Fitting a nanobody to a hydrophobic site on a bacterial polyketide cyclase

A site lined with phenylalanine, methionine and leucine poses a problem of shape: a binder must cover nonpolar surface closely while accommodating the scattered arginines and hydroxyl groups. The target here was such a protein, a bacterial member of the polyketide cyclase / dehydrase and lipid transport family. All structures and binding outcomes were computed, with no affinity measurements behind them.

Target sequence: MSKQLSAHVGIAATPERVWEVLTDLAAYPEWNPFIVRAEGAVGPGRRLTLTMQPVGGRAMTMRPRLIEVDAGRVLRWRGRLVMPGLMDAEHTFALQPQAGGTRLVQSETFRGILVPFVAASLDRSTLPAFAAMNEALKRRAEEPARTGAVAAGGTGSGTP

Starting nanobody: QVQLQESGGGLVQAGGSLRLSCAASGSIDDDTVVGWYRQAPGKLRELVAAILPRNYLLYADSVKGRFTISRDNAKNTVYLQMNSLKAEDTAVYYCNALENEGAFFYQYWGQGTQVTVSS

Folding the sequences together gives this model.
Amino acid sequence: MSKQLSAHVGIAATPERVWEVLTDLAAYPEWNPFIVRAEGAVGPGRRLTLTMQPVGGRAMTMRPRLIEVDAGRVLRWRGRLVMPGLMDAEHTFALQPQAGGTRLVQSETFRGILVPFVAASLDRSTLPAFAAMNEALKRRAEEPARTGAVAAGGTGSGTP
Amino acid sequence: QVQLQESGGGLVQAGGSLRLSCAASGSIDDDTVVGWYRQAPGKLRELVAAILPRNYLLYADSVKGRFTISRDNAKNTVYLQMNSLKAEDTAVYYCNALENEGAFFYQYWGQGTQVTVSS
């Protein structure tokens, strides 16, 4: 049994800028309302350590494995939510160039026997968290370059 | 937080019966998934039986018709009745509870109870 959640947002920033924000794991506590801490190396096959903070819930640490890292296009990881066969998940951030910036699609596919029993809770609490994360990422990516951290690597807000 | 304590394991002859109990020291409600897992020497831990939300029962194929999972919410206890025991049922049996919010599952495990089935 499977279920997919998907949320999208238009971002007035290049895919490269959005990718920079998305993969700057050390900065997640500054902007990300759902993944409040992220650690690890960003590369295929590498394992991340993510601290998740659901609204009104307890913090939880997950260690998903990156299965696709295509710079400026796709960040995808896979994690087992409980014992095998009960519930697994594959999370994807897809960046698509569009007029005026980037279309970000955040999606997750859940598989396992528990899916029918948690589907309403996924819609009620998990999908809004994706939407909130999308809006926070949008705000961060659209911000001007920070004072004292002059535009690094030729990226930034405003004219070059 | 939920603390789980298994009891009722022991040595039994093939064809015999045992009843395992799992006492919970925290709140368990009807939406909490509860179950039994087992791990034999040199093998991975495997699901034996679970009570899913809405009282749906799940059994591993290897135990269907021989094992029965049940719960007594007034006693905050989960049971596994094991009949027609076989040598391959020899394992450490673990009680498990899952609490769920959205995509988050909070797992609680007991320390396990040994079941040994002799021929």
């Amino acid at each position: 049994m499977s279920k997919q959640l998907s949320a999208h947002v238009g971002i007035a920033a290049t895919p490269e800028r959005v990718w920079e924000v998305l993969t700057d794991l050390a900065a997640y506590p500054e902007w990300n309302p759902f993944i409040v801490r992220a650690e690890g190396a960003v590369g295929p096959g590498r394992r991340l350590t993510l601290t998740m903070q659901p609204v009104g819930g307890r913090a939880m640490t997950m260690r998903p494995r990156l299965i696709e890292v295509d710079a400026g296009r796709v960040l995808r990881w896979r994690g087992r939510l409980v014992m095998p066969g009960l519930m697994d998940a594959e999370h994807t951030f897809a960046l698509q160039p569009q007029a005026g910036g980037t279309r970000l699609v955040q999606s997750e596919t859940f598989r396992g026997i528990l899916v029918p029993f948690v589907a309403a809770s996924l819609d009620r609490s998990t999908l809004p968290a994706f939407a909130a994360m999308n809006e926070a990422l949008k705000r961060r990516a659209e911000e001007p370059a920070r004072t004292g951290a002059v535009a690094a690597g030729g990226t930034g807000s405003g004219t070059p | 937080q939920v603390q789980l304590q298994e009891s009722g394991g022991g040595l039994v002859q093939a064809g015999g019966s045992l009843r395992l109990s799992c006492a919970a020291s925290g709140s368990i409600d009807d939406d909490t998934v509860v179950g039994w897992y087992r791990q034999a020497p040199g093998k991975l831990r495997e699901l034996v039986a679970a009570i899913l939300p809405r009282n749906y029962l799940l059994y591993a194929d290897s135990v269907k018709g021989r094992f029965t999972i049940s719960r007594d919410n007034a006693k905050n206890t989960v049971y596994l009745q094991m009949n027609s025991l076989k040598a391959e049922d020899t394992a450490v049996y673990y009680c498990n509870a899952l609490e769920n919010e959205g995509a988050f599952f909070y797992q609680y495990w007991g320390q396990g109870t040994q079941v040994t089935v002799s021929s």

Residues are numbered sequentially along each chain, without an antibody numbering scheme, and all substitutions were in the binder. Initially, its CDR3 loop placed Phe104 and Phe105 against nonpolar target residues, its CDR2 loop gathered around target Phe117, and its framework touched target Met83.

The first variant, p.Arg54Leu with p.Leu58Ile and p.Tyr106Val, was predicted to be deleterious. In CDR2, position 54 lost target Phe117, and Ile58 only grazed target Ile113. In CDR3, valine still touched target Arg58 but lacked tyrosine's hydrogen bond to that residue's backbone and its contact with target Met60. No single substitution could be blamed.

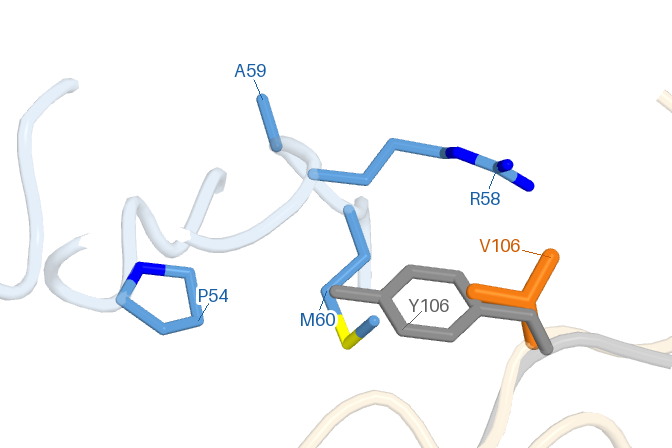
The p.Tyr106Val site near target Arg58 and Met60, with the old side chain gray, the new one orange and target residues blue. Here and below, any dashes link polar atoms that lie close in one sampled model; the description keeps to bonds found in a majority of the models.

On its own, p.Phe105Ile was also deleterious in the prediction. The phenyl ring had spanned target Leu81, Val82, Met87, Leu114 and Val118, whereas isoleucine reached only Met87. A smaller hydrophobic side chain apparently could not bridge this broad patch.

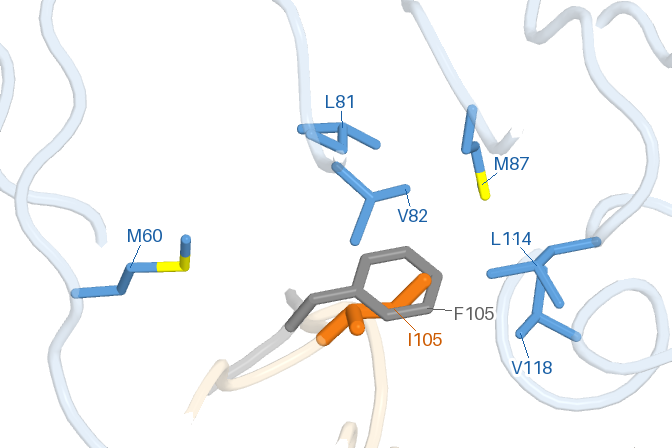
The p.Phe105Ile site with target Leu81, Val82, Met87, Leu114 and Val118.

Combining p.Arg54Leu, p.Leu98Trp and p.Phe105Val was predicted to be strongly deleterious. The original residues had touched target Phe117, Val82 and the patch around Met87, respectively. The variant could not be placed reliably on the target, so its contacts offered no explanation.

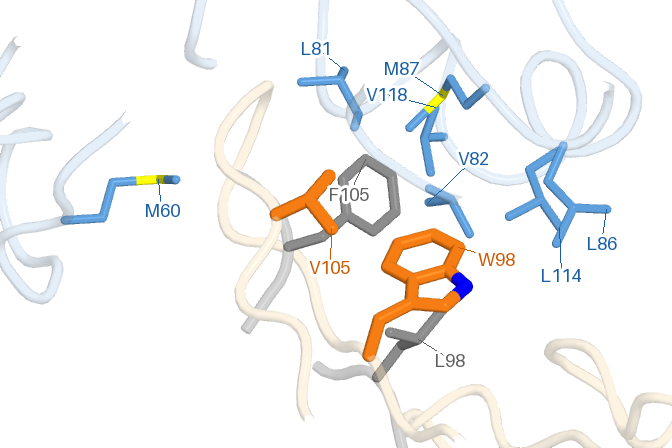
The p.Phe105Val and p.Leu98Trp sites near target Leu81, Val82 and Met87.

The CDR3 substitution p.Asn100Trp was predicted to be beneficial. Asparagine had touched only target Val118, while tryptophan also covered its helical neighbor Phe117. The broad indole ring probably buried enough nonpolar surface to outweigh losses elsewhere, including the salt bridge from binder Glu99 to target Arg58. This became the best design so far and the basis for further substitutions.

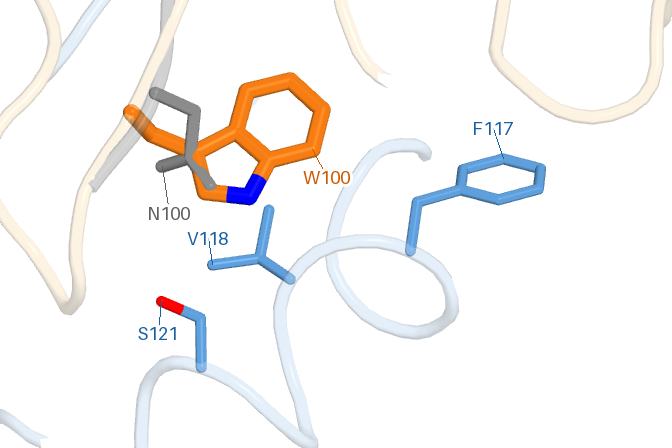
The p.Asn100Trp site beside target Phe117, Val118 and Ser121.

In CDR2, p.Leu52Phe was predicted to be neutral. Phenylalanine kept leucine's contacts with target Ile113 and Phe117 and added Leu114. The extra contact brought no clear advantage, and leucine stayed.

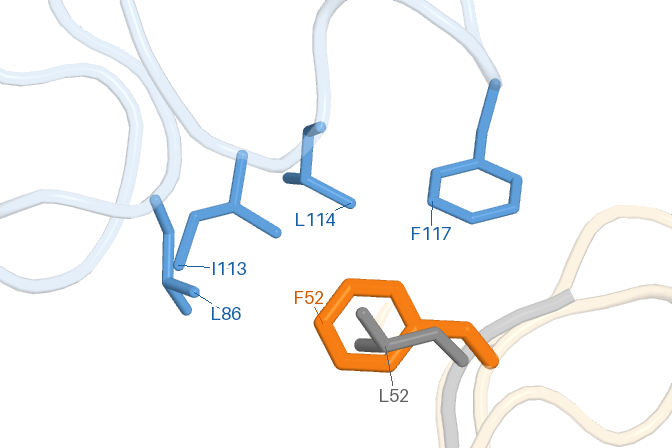
The p.Leu52Phe site with target Ile113, Leu114 and Phe117.

A strongly deleterious effect was predicted for p.Trp100Tyr, p.Ala103Leu and p.Tyr106Leu together. The binder shifted, and position 100 left target Phe117 and Val118 for Ser121, Leu122 and Thr126. Binder Leu103 reached target Phe34, Ala129 and Phe130 but lost the backbone hydrogen bond to Thr126, while binder Leu106 lost target Arg58. The new contacts apparently did not compensate for the rearrangement.

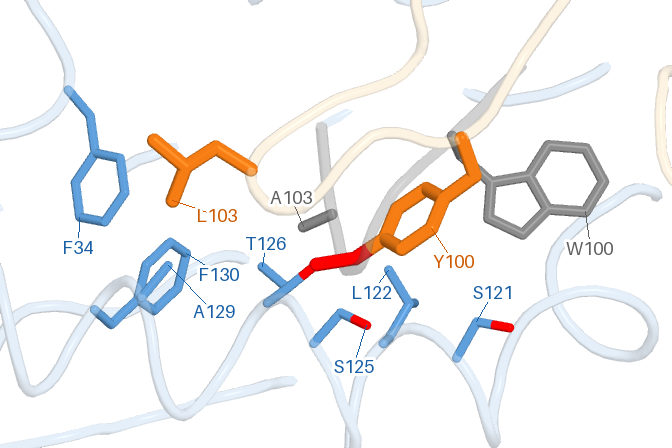
The p.Ala103Leu and p.Trp100Tyr sites near target Phe34, Leu122, Thr126 and Phe130, with the old binder laid onto the new pose.

The substitution p.Gln107Trp was predicted to be deleterious. This CDR3 glutamine had only brushed target Val82, and tryptophan packed against it more fully. The contacts did not explain the decline.

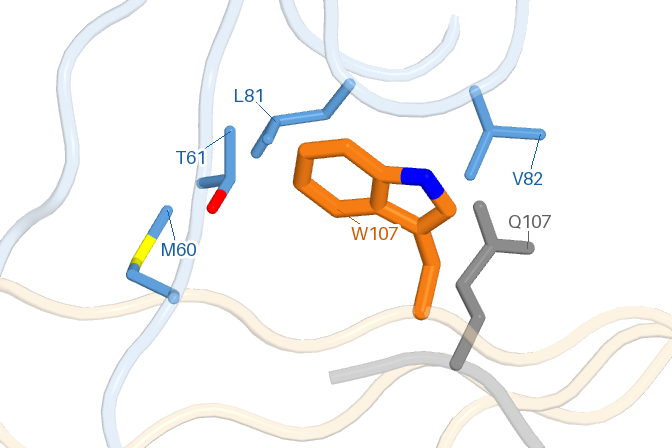
The p.Gln107Trp site near target Leu81 and Val82.

For p.Leu58Asn, the computed effect was likewise deleterious. Leucine had lain loosely beside target Leu86 and Ile113, and asparagine packed against Ile113. Its amide may have been poorly suited to neighbors whose side chains cannot form hydrogen bonds.

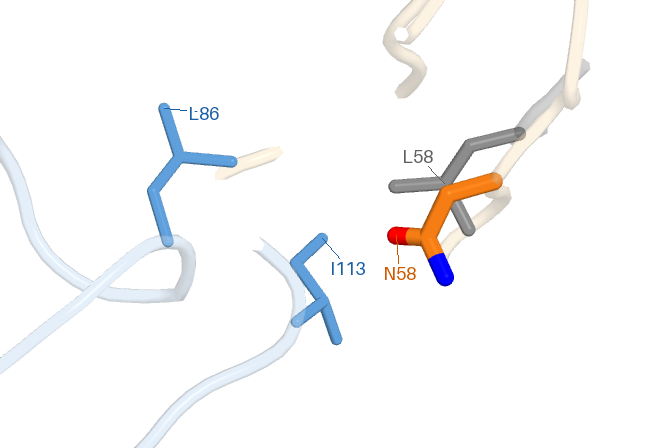
The p.Leu58Asn site with target Leu86 and Ile113.

Within CDR3, p.Ala103Met was predicted to be beneficial. Alanine had touched target Phe110 and Thr126. Methionine kept both, preserved the backbone hydrogen bond to Thr126, and extended to target Phe34, Met52, Leu81 and Phe130. Its flexible, unbranched chain seemed to fill a hydrophobic pocket without displacing the loop. The best design so far now carried Trp100 and Met103.

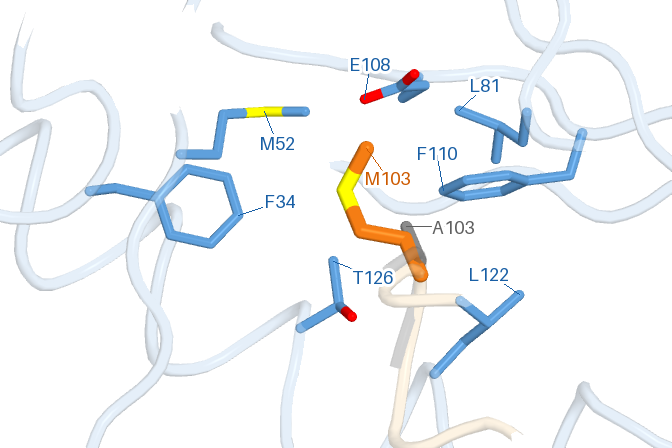
The p.Ala103Met site among target Phe34, Met52, Leu81, Phe110 and Thr126.

Repeated in this background, p.Gln107Trp was again predicted to be deleterious. Light contacts with target Val82 and Met83 gave way to firmer packing on Val82 alone. The cause remained unclear.

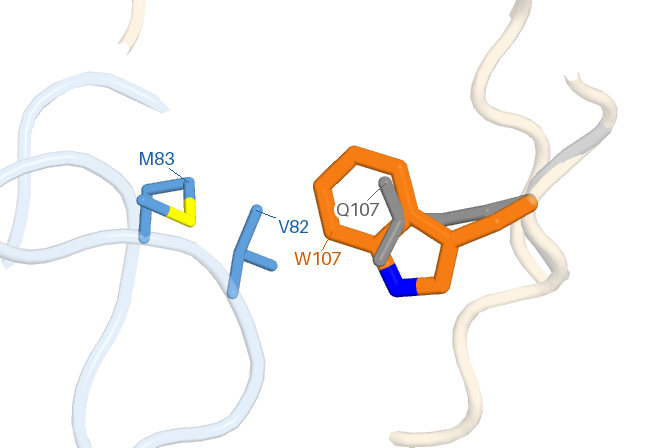
The p.Gln107Trp site beside target Val82 and Met83.

Introducing a charge with p.Leu52Glu was deleterious in the model. Glutamate still touched target Phe117, but the binder moved, and its Pro53 and Trp100 both lost that ring. A carboxylate was probably unwelcome where leucine and phenylalanine had been tolerated, despite a new salt bridge from binder Asp31 to target Arg124.

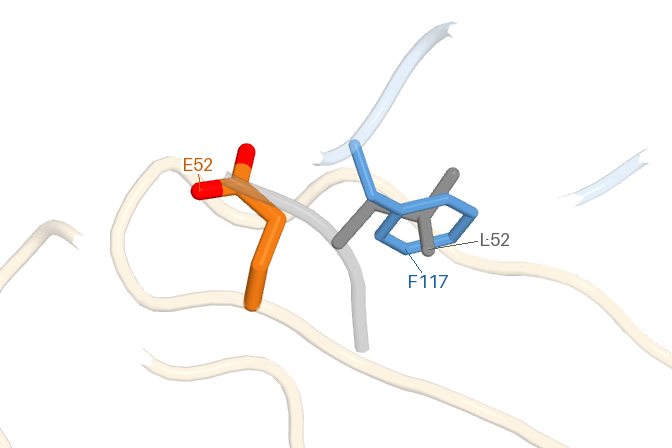
The p.Leu52Glu site and target Phe117, with the old binder laid onto the new pose.

The CDR3 substitution p.Glu101Ile was predicted to be strongly deleterious. Glutamate had formed a salt bridge with target Arg124 and a hydrogen bond with Ser125. Isoleucine could make neither and touched target Pro54 instead, while binder Gly102 lost its own bond to Ser125. These polar interactions probably helped hold the loop against the helix.

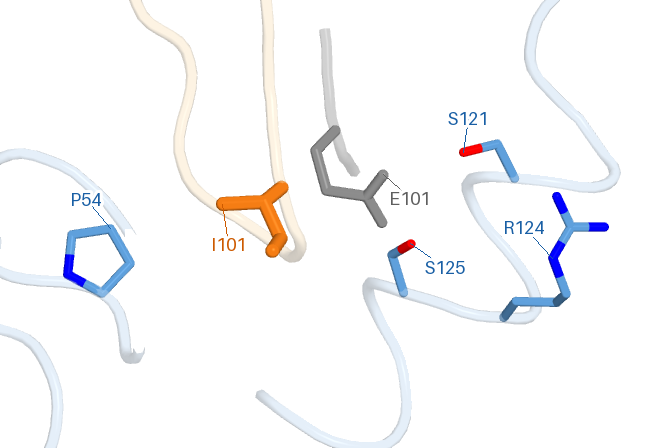
The p.Glu101Ile site with target Pro54, Arg124 and Ser125.

A neutral effect was predicted for p.Arg54Ser, which was not retained. Positions 54 and 56 both lost target Phe117, while binder Leu52 gained target Ile113 and Leu114. The arginine's contact thus appeared dispensable.

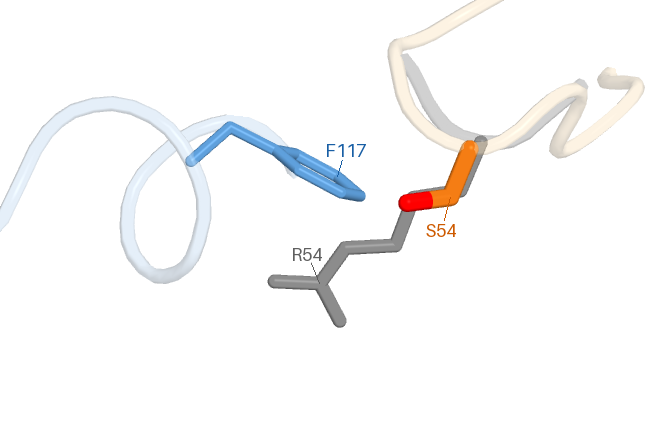
The p.Arg54Ser site near target Phe117.

Together, p.Leu52Ser, p.Phe105Met and p.Tyr106Asn were predicted to be strongly deleterious. Binder Ser52 still touched target Phe117, but Met105 kept only target Leu81 and Met87, losing Val82 and Val118, and Asn106 lost target Arg58. The binder also shifted. Removing two aromatic rings plausibly contributed, although the three effects could not be separated.

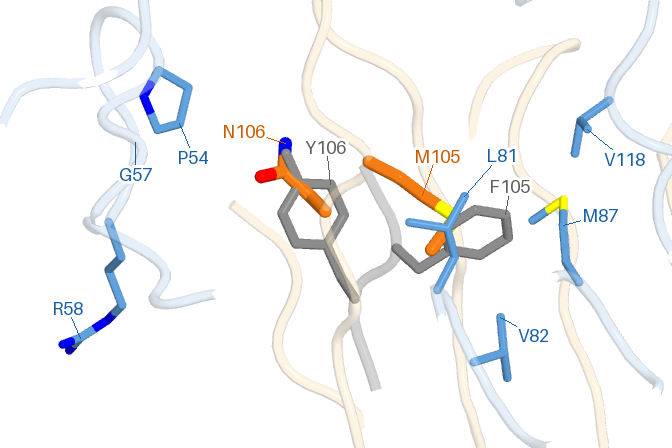
The p.Phe105Met and p.Tyr106Asn sites near target Arg58, Leu81, Val82, Met87 and Val118.

The CDR3 combination of p.Leu98Ile, p.Glu99Asp and p.Phe104Ile was predicted to be beneficial. Position 98 still touched target Val82, position 99 still lacked a steady partner, and Ile104 kept the ring's contacts with target Phe34, Met52, Pro54 and Met60. Binder Tyr108 gained a hydrogen bond to target Arg58, but such similar contacts did little to explain the gain. All three substitutions entered the best design so far, with none individually credited.

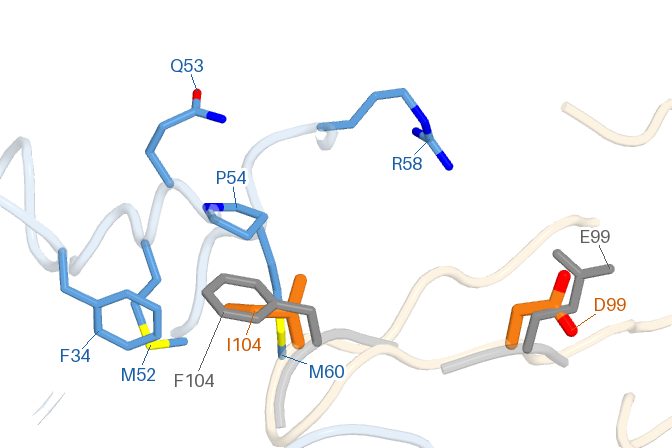
The p.Phe104Ile and p.Glu99Asp sites near target Phe34, Met52, Pro54, Arg58 and Met60.

From there, p.Ile104Asn was predicted to be neutral and was not kept. Asparagine lost target Phe34 but still packed against Met52, Pro54 and Met60, and it hydrogen bonded to the target backbone at Met52 and Arg58. Binder Asp99 also gained a salt bridge to target Arg58. These polar bonds may have offset the lost hydrophobic contact.

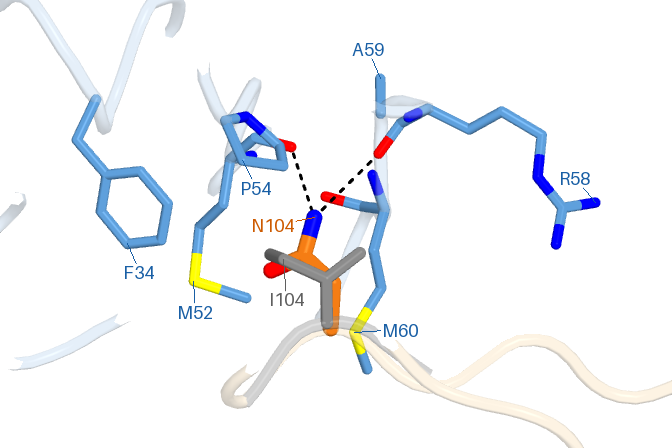
The p.Ile104Asn site with target Phe34, Met52, Pro54, Arg58 and Met60.

The best design overall therefore carried p.Leu98Ile, p.Glu99Asp, p.Asn100Trp, p.Ala103Met and p.Phe104Ile, all in CDR3. It was predicted to bind far better than the starting nanobody, with a confidently modelled interface.

Final nanobody: QVQLQESGGGLVQAGGSLRLSCAASGSIDDDTVVGWYRQAPGKLRELVAAILPRNYLLYADSVKGRFTISRDNAKNTVYLQMNSLKAEDTAVYYCNAIDWEGMIFYQYWGQGTQVTVSS

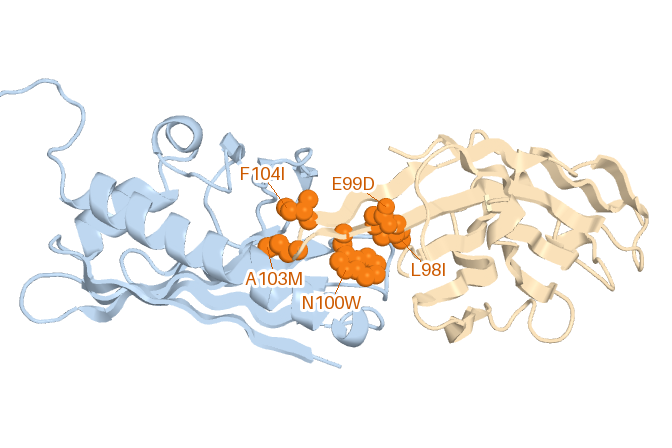
The final complex, with the target pale blue, the binder pale orange and side chains that differ from the start as orange spheres.

For this target, the predictions favored an interface carried by CDR3: tryptophan at binder position 100 over target Phe117 and Val118, methionine at 103 in the pocket lined by target Phe34, Phe110 and Phe130, and phenylalanine at 105 across target Leu81, Val82, Met87 and Val118. They also favored glutamate at 101 facing target Arg124 and Ser125, with backbone hydrogen bonds from binder residues 102 and 103 to the same helix. Position 104 accepted either a hydrophobic side chain or an amide able to reach the target backbone. Tyr106 beside target Arg58 seemed worth keeping, although it was only ever replaced in combinations.

In CDR2, the predictions favored nonpolar residues at 52 and 58, near target Phe117 and Ile113, and tolerated serine at 54. They argued against a negative charge at 52, an amide at 58, a hydrophobic replacement at 101, a smaller side chain at 105 and tryptophan at 107.